Interviewer: The target is the iron-sulfur cluster insertion protein ErpA from Buchnera aphidicola: MYNIKLTKNSIKKILKITNKKLYFRIYIIGGGCNGFKYNFKIEKKIKKNDIIIKKNNIKMLIDHISIKYIKNGKIDYLENLEGSKFVVNNPNAKTTCSCGISFST

The starting binder is an antibody Fv: VH: EVQLVQSGAEVKKPGASVKVSCKASGFDIDLYSMHWVRQRPGQGLEWIGWILQYSETTMFDPKFQGKARITVDASISTAYLELSRLRSDDTAVYYCSRPGGEYWGQGTLVTVSS VL: AVVMTQTPLSLPVTLGQPASISCKSSQSLLDSRGFTLLNWFQQRPGQSPKRLIYLVSNRDSGVPDRFSGSGSGTDFTLKISRVEAEDLGVYYCWQNLDDYDTFGQGTKLEIK

Here is the predicted structure of the unmutated complex.
């Protein structure tokens, strides 16, 4: 439905850190015209405004607002000398709302 | 296409119970919270509660505790609101909705009169 | 519980003129992500509520650009730049920050 893709690297890492029991939360932080960032969290509990997405034996939690910015995205896990992190590559990040959503690069 | 289709109008006597249905299509009803809201004649919207069937979690506004029961039958993609010990001031249109109010059912009028 | 207060409760308007509706929350609606969870809904006579604005100022899909939302902290405003006949009805602010959702009382937009 939301066409969210996971790379092999992200699947492997998420399965390890959730131990198939916990949820992987993906959400946006920030607001307004200043742009926003994707963020990630391991969760034990589902909240009322969450959408539950099951893919590749992973249970993802994405709130009903964040889903608008995460749908059609690709989740990857990067490891380099500066550290390790999850990222979202989203072709829709360039979609401009004239009145209230801003994306910055 | 996301759609929420509710059961038809009900006429009940005081003291009776009613069970309103909300059939979901276009999404997995287990994986979203289903919310119930009422609107009494000439009045504003009142939030009743929600259910997330995946985690078997329900939550109610305190004034509906013990009055309302919310359930989901995932096999037929349907949420239910059951109201007990109906009084005349329970006469209202009852709506189902998804999180954040992006999608709403068409409403179900429940009339409680002697 | 968060109390949402709308003013005015009745707003007589002339078609083609602007309209402004105020909503005040009893506490901040800011979540840990930095988003303010304030929404605006329209209910035309005999119809279900329809979301117009989410996150204070973001128009939902298909909502005309004559609708705008603004505000911060606890004070929020819905504006209609030029009222059309199809805009008549009741407008609600709605917060969904905590476990309990709450609505403002509604503002009835009606012809003078």
């Amino acid at each position: 439905m939301y066409n969210i893709k996971l790379t092999k690297n992200s699947i492997k890492k998420i399965l390890k850190i959730t131990n198939k029991k916990l949820y992987f939360r993906i959400y946006i932080i920030g607001g307004g015209c200043n742009g926003f960032k994707y963020n990630f969290k391991i969760e034990k509990k589902i909240k009322k405004n969450d959408i539950i997405i099951k893919k590749n034996n992973i249970k993802m939690l994405i709130d009903h607002i964040s889903i608008k910015y995460i749908k059609n995205g690709k989740i990857d896990y990067l490891e380099n000398l500066e550290g390790s992190k999850f990222v979202v590559n989203n072709p829709n990040a360039k979609t401009t709302c004239s009145c209230g959503i801003s994306f910055s690069t | 296409e996301v759609q929420l289709v509710q059961s038809g109008a009900e006429v009940k006597k005081p003291g009776a119970s009613v069970k309103v249905s909300c059939k979901a299509s276009g999404f997995d009803i287990d994986l979203y919270s289903m919310h119930w809201v009422r609107q009494r004649p000439g009045q504003g919207l009142e939030w009743i509660g929600w259910i997330l069937q995946y985690s078997e979690t329900t939550m109610f506004d305190p004034k509906f505790q013990g009055k309302a029961r919310i359930t989901v039958d995932a096999s037929i993609s349907t949420a239910y609101l059951e109201l007990s010990r109906l009084r005349s001031d329970d006469t209202a249109v009852y709506y189902c909705s998804r999180p954040g109010g992006e999608y709403w059912g068409q409403g179900t009028l429940v009339t409680v009169s002697s | 519980a968060v109390v949402m207060t709308q003013t005015p409760l009745s707003l007589p308007v002339t078609l083609g003129q602007p309209a402004s509706i105020s909503c005040k929350s009893s506490q901040s609606l800011l979540d840990s992500r930095g988003f303010t969870l304030l929404n605006w809904f329209q209910q035309r006579p005999g119809q279900s509520p329809k979301r117009l604005i989410y996150l204070v100022s973001n128009r939902d899909s298909g909502v005309p650009d004559r609708f705008s939302g603004s505000g911060s902290g606890t004070d929020f405003t819905l504006k209609i730049s030029r009222v059309e006949a199809e805009d008549l009805g009741v407008y609600y602010c709605w917060q969904n920050l905590d476990d309990y959702d709450t609505f403002g009382q509604g503002t009835k937009l009606e012809i003078k």

Where do they meet?

Designer: VH lies against the target's Tyr2, Tyr23 and the stretch from Ile46 to Lys54. VL covers the strand around Ile29 and the region from Asp63 to Lys68. Both reach the loop carrying Lys48. Every structure and outcome here is a prediction, with nothing measured.

Numbering is sequential along each chain. Antibody residues are marked VH or VL, and unmarked ones are the target's. Each mutant is compared with the baseline, the best design so far.

Interviewer: VH Y54R changes a CDR-H2 tyrosine that rests against Tyr23, Ile46, Ile52 and Lys59 and hydrogen-bonds to that lysine. What happens?

Designer: It is computed to be unfavorable, and the mutant cannot be placed reliably on the target. Arginine probably covers the isoleucines less well than a ring, while bringing positive charge near Lys59.

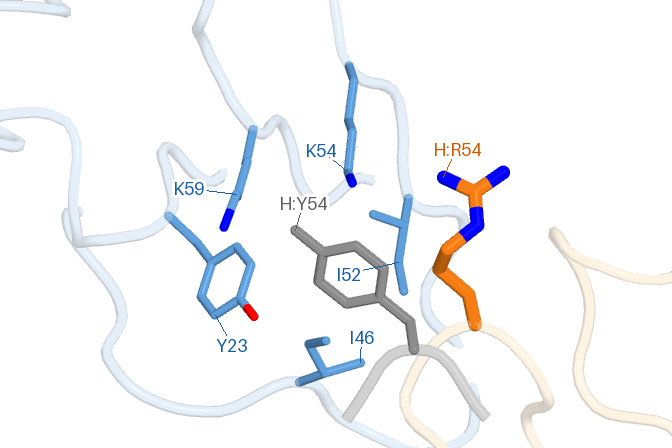
VH Y54R beside Tyr23, Ile46, Ile52, Lys54 and Lys59, with the old side chain gray, the new one orange and the target blue. Here and below, any dashes link polar atoms that lie close in one sampled model; the discussion ignores those that don't recur across predictions.

Interviewer: In CDR-L3, VL Asp101 forms a salt bridge with Lys48. What about VL D101L?

Designer: That is computed to be strongly unfavorable, leaving the binding mode uncertain. Leucine is of similar size but can neither balance the lysine's charge nor accept a hydrogen bond, which likely explains the loss.

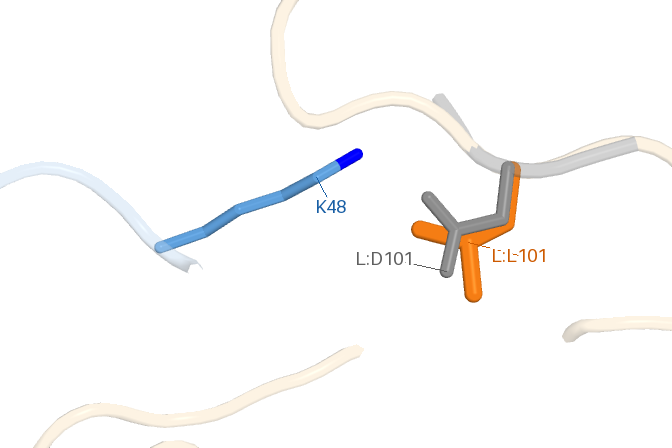
VL D101L, laid onto the earlier design's pose, with Lys48.

Interviewer: And VL R33V? This CDR-L1 arginine lies along Tyr27 and Ile29, pairs backbones with Gly30, salt-bridges Asp63 and hydrogen-bonds to Ser66.

Designer: Valine is computed to be very unfavorable, and no dependable complex emerges. Arginine offers a long stem for packing and a charged tip for polar partners. A short, branched side chain presumably replaces neither.

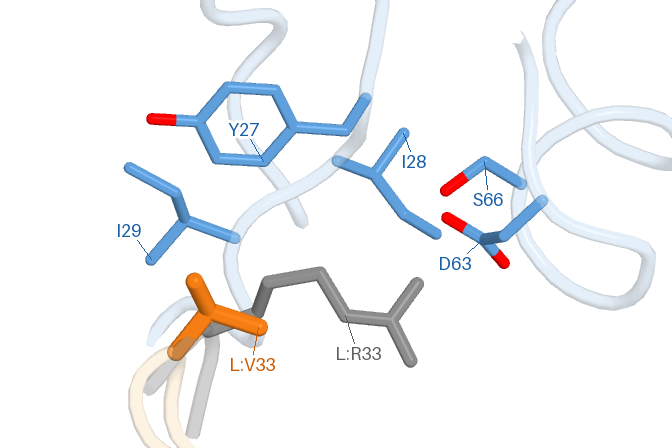
VL R33V with Tyr27, Ile28, Ile29, Asp63 and Ser66.

Interviewer: VL R59L alters a CDR-L2 residue with no lasting hold on the target. Does it matter?

Designer: The edit is computed to be about neutral, so the baseline stays. The leucine makes no consistent contact either. Hydrogen bonds from VL Arg33 to Ser66 and VL Asn96 to His64 drop out, at no apparent cost.

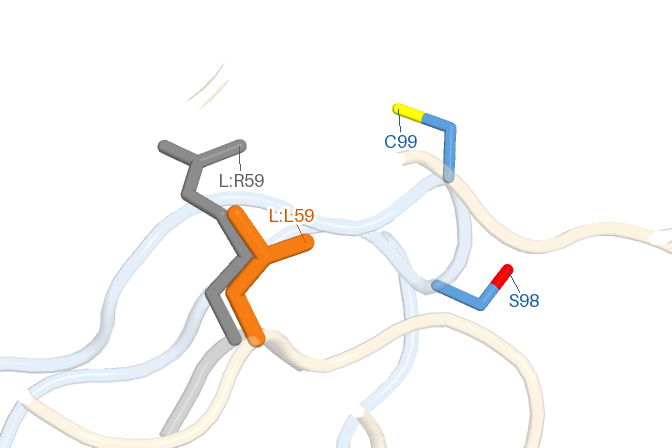
VL R59L with the target's Ser98 and Cys99.

Interviewer: VL Asn96, in CDR-L3, hydrogen-bonds to His64 and, through backbone, to Asn49. How does VL N96D fare?

Designer: It is computed to be favorable and joins the baseline. Aspartate keeps the His64 bond, though not the one to Asn49. It adds negative charge with little change of shape, which plausibly suits the neighborhood of Lys48 and His64.

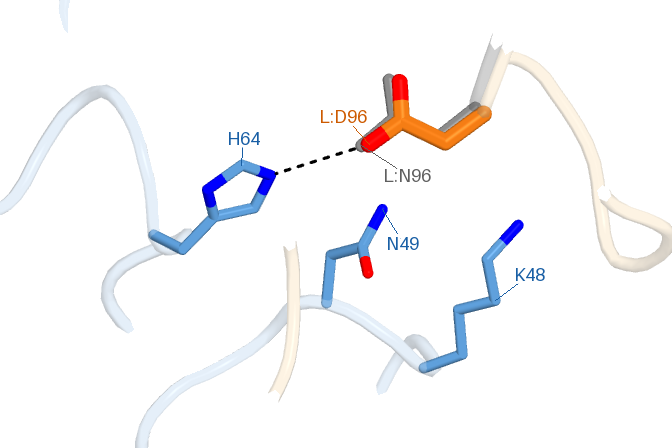
VL N96D with Lys48, Asn49 and His64.

Interviewer: What of VH G100S, where a CDR-H3 glycine just grazes Asn49 and His64?

Designer: Serine is computed to be unfavorable. It only brushes Asn49, while VH His35 loses its packing against Lys48 and VL Asp96 its bond to His64. The loop may need glycine's small size or backbone freedom.

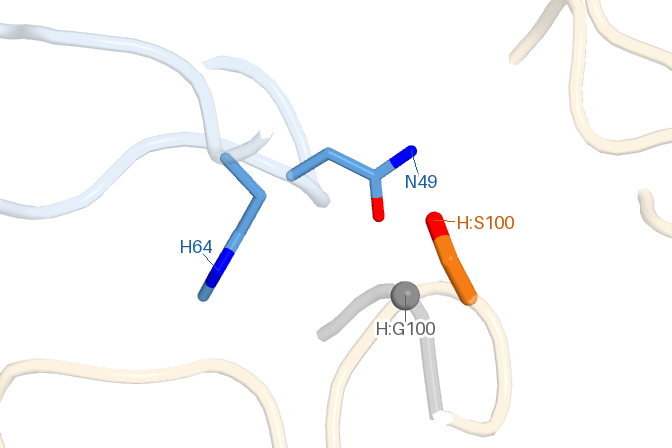
VH G100S with Asn49 and His64.

Interviewer: Take VH L52S with VL D101E. The leucine leans on Ile46 and Ile52, and the aspartate is paired with Lys48.

Designer: Together they are computed to make little difference, and neither is kept. The serine hardly reaches Ile46. The glutamate lies against Lys48 and hydrogen-bonds to Asn49, without the salt bridge. VH His35, Trp50 and Tyr54 gain contacts, while the VH Glu102 salt bridge to Lys68 and the VL Arg33 bond to Ser66 disappear. Gains and losses may cancel.

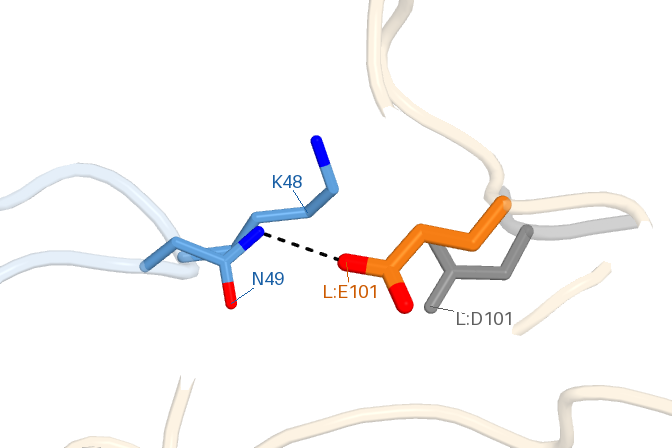
VL D101E with Lys48 and Asn49.

Interviewer: How about VH L31F and S55A? VH Leu31 pairs backbones with Ile52 and touches its side chain and Lys54, while VH Ser55 skims Ile46.

Designer: The pair is computed to be favorable and is carried forward. Phenylalanine keeps the backbone bond and packing at Ile52, and alanine settles against Ile46. VH Ser33 gains hydrogen bonds to Asp50, and VH His35 to the Lys48 backbone, though VH Tyr32 loses its bond to Tyr2 and VH Tyr54 leaves Tyr23 and Ile46. A better nonpolar fit to the isoleucines is plausible, but I can't divide the credit.

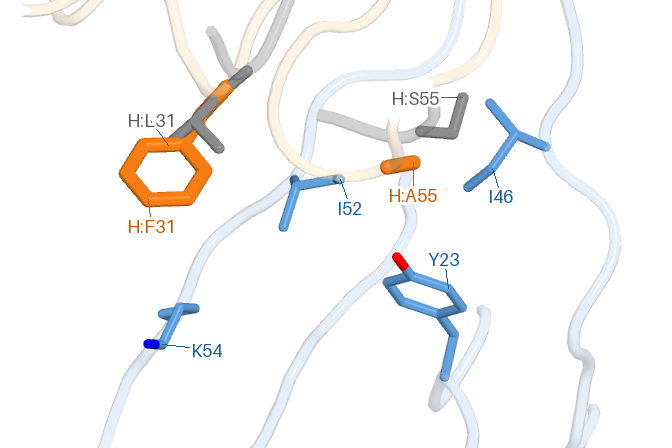
VH L31F and S55A with Tyr23, Ile46, Ile52 and Lys54.

Interviewer: Now VH D30E, VH T57K and VL N58T. Of the old residues, only VH Thr57 meets the target, lightly, at Ile46.

Designer: This mutant is computed to be favorable and becomes the baseline. None of the new side chains engages the target consistently. VH Tyr32 and Tyr54 recover the contacts they just lost, while the new bonds from VH Ser33 and His35 vanish. The contacts don't explain the gain.

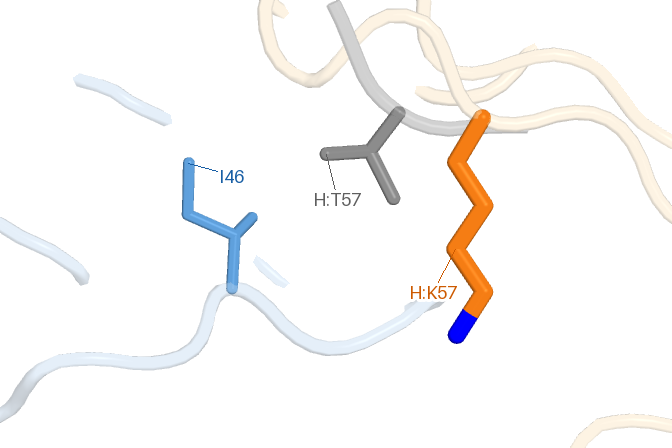
VH T57K with Ile46.

Interviewer: VH G100H comes with VL D99E. The glycine now just brushes His64, and the aspartate just brushes Lys48. What is the result?

Designer: The combination is computed to be unfavorable. Yet the histidine packs against and hydrogen-bonds to both Asn49 and His64, while the glutamate stays marginal. Extra contacts need not mean stronger predicted binding. Losing glycine may strain the loop, although the second edit could contribute.

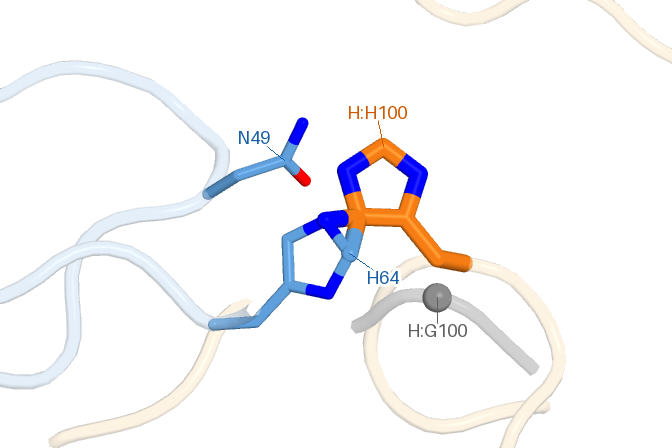
VH G100H with Asn49 and His64.

Interviewer: Consider VH F31W with VL L37F. The phenylalanine sits against Ile52 and Lys54, with its backbone bond to Ile52, and the leucine is at the edge of Ile65.

Designer: These are computed to be highly unfavorable, with no trustworthy docking arrangement. Both enlarge a side chain, so crowding is a reasonable guess, but either could be responsible.

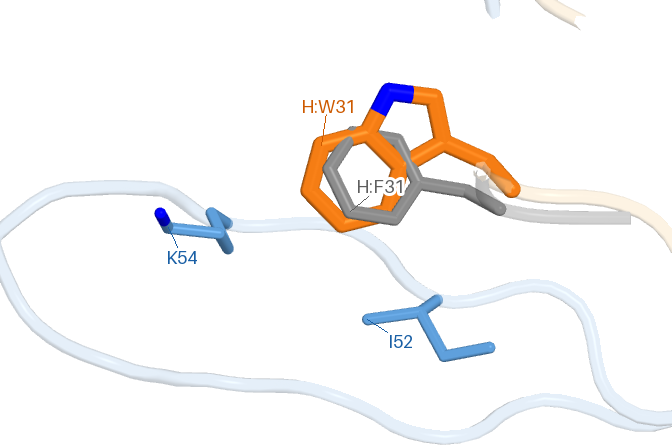
VH F31W with Ile52 and Lys54.

Interviewer: VH F31L and A55S restore the starting residues, replacing the ring on Ile52 and Lys54 and the methyl on Ile46. How does that go?

Designer: Reverting is computed to be unfavorable. Leucine retains Ile52 but loses Lys54, and serine scarcely meets Ile46, although VH Leu52 picks up that contact. This supports the value of phenylalanine and alanine as a pair, without separating them.

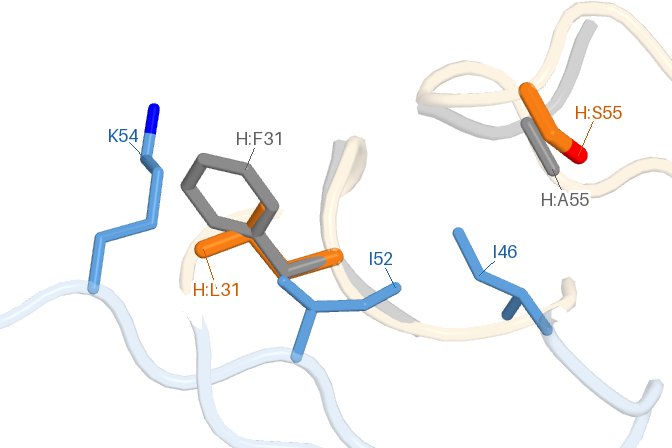
VH F31L and A55S with Ile46, Ile52 and Lys54.

Interviewer: What about VH R98S, VH G100Q and VL F35M? The arginine grazes Tyr2, the glycine grazes His64, and the phenylalanine nestles against Ile28, Ile29 and Phe36.

Designer: The set is computed to be markedly unfavorable. Methionine keeps the ring's partners and glutamine rests on His64, but serine loses touch with the target. Also gone are the VH Tyr32 bond to Tyr2 and the packing of VH His35 on Lys48 and VH Pro99 on His64. CDR-H3 may be disturbed, as suspected with the other glycine replacements, though no edit is isolated.

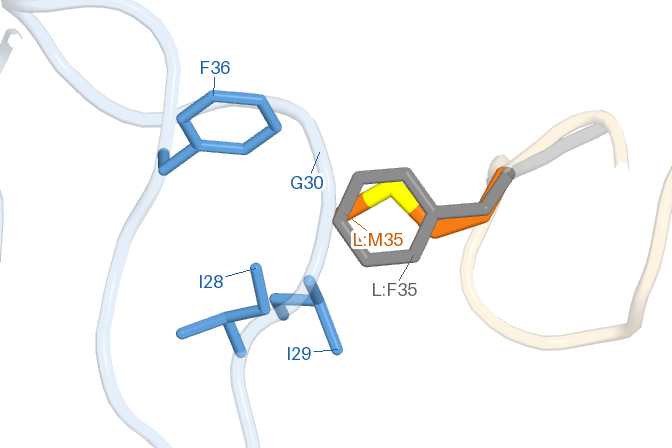
VL F35M with Ile28, Ile29, Gly30 and Phe36.

Interviewer: In the present baseline, VL Asp96 makes only glancing contact with Lys48, Asn49 and His64. What does VL D96K do?

Designer: Lysine is computed to be severely unfavorable, and the mutant's placement becomes unreliable. A long, positive side chain near Lys48 probably brings repulsion and perhaps crowding. That fits the order here: aspartate ahead of asparagine, and lysine far behind aspartate.

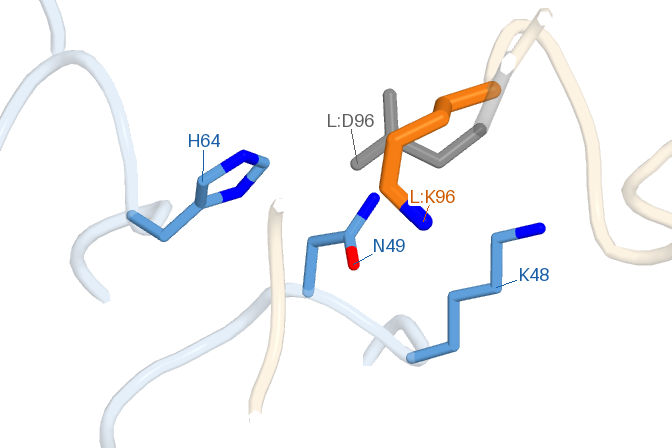
VL D96K with Lys48, Asn49 and His64.

Interviewer: And VH D28E with VH P99V? The aspartate has no regular partner on the target, and the proline lies against His64.

Designer: This pair is computed to be favorable, and both are kept. Valine contacts Asn49 as well as His64, while glutamate just reaches Met1. VH Ser33 now packs against Lys48, and VL Asp96 gains a backbone hydrogen bond with it. Valine may help CDR-H3 settle, but its share is not isolated.

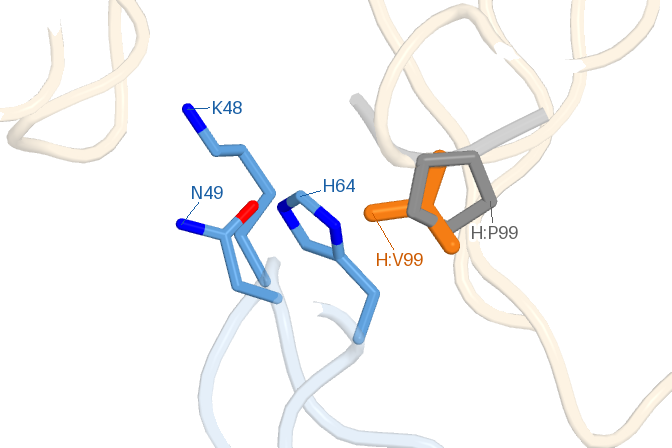
VH P99V with Lys48, Asn49 and His64.

Interviewer: Which design is best overall?

Designer: That mutant, which is computed to be far more favorable than the start and has a confidently predicted interface. It carries VH D28E, D30E, L31F, S55A, T57K and P99V, with VL N58T and N96D: VH: EVQLVQSGAEVKKPGASVKVSCKASGFEIEFYSMHWVRQRPGQGLEWIGWILQYAEKTMFDPKFQGKARITVDASISTAYLELSRLRSDDTAVYYCSRVGGEYWGQGTLVTVSS VL: AVVMTQTPLSLPVTLGQPASISCKSSQSLLDSRGFTLLNWFQQRPGQSPKRLIYLVSTRDSGVPDRFSGSGSGTDFTLKISRVEAEDLGVYYCWQDLDDYDTFGQGTKLEIK

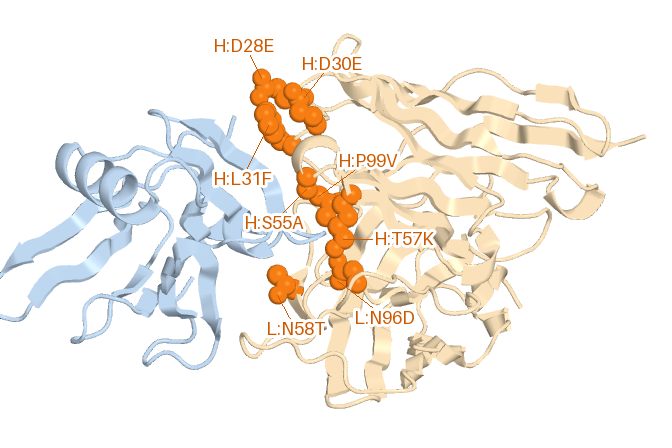
The whole final complex, with the target pale blue, the binder pale orange and side chains that differ from the start as orange spheres.

Interviewer: So what does this target want from a binder?

Designer: The predictions favor acidic residues around Lys48 and His64: aspartate at VL 96, and aspartate or possibly glutamate at VL 101. They favor arginine at VL 33, reaching from Tyr27 and Ile29 to Asp63. The patch around Ile46 and Ile52 suits aromatic and nonpolar groups, namely VH Tyr54, and VH Phe31 together with VH Ala55. Near Asn49 and His64, the best design has VH Val99 beside a retained VH Gly100.

They argue against positive charge at VH 54 or VL 96, leucine at VL 101, valine at VL 33, and enlarging VH 31 and VL 37 together. Every mutant that replaces VH Gly100 is also computed to be unfavorable, even when the new side chain adds contacts.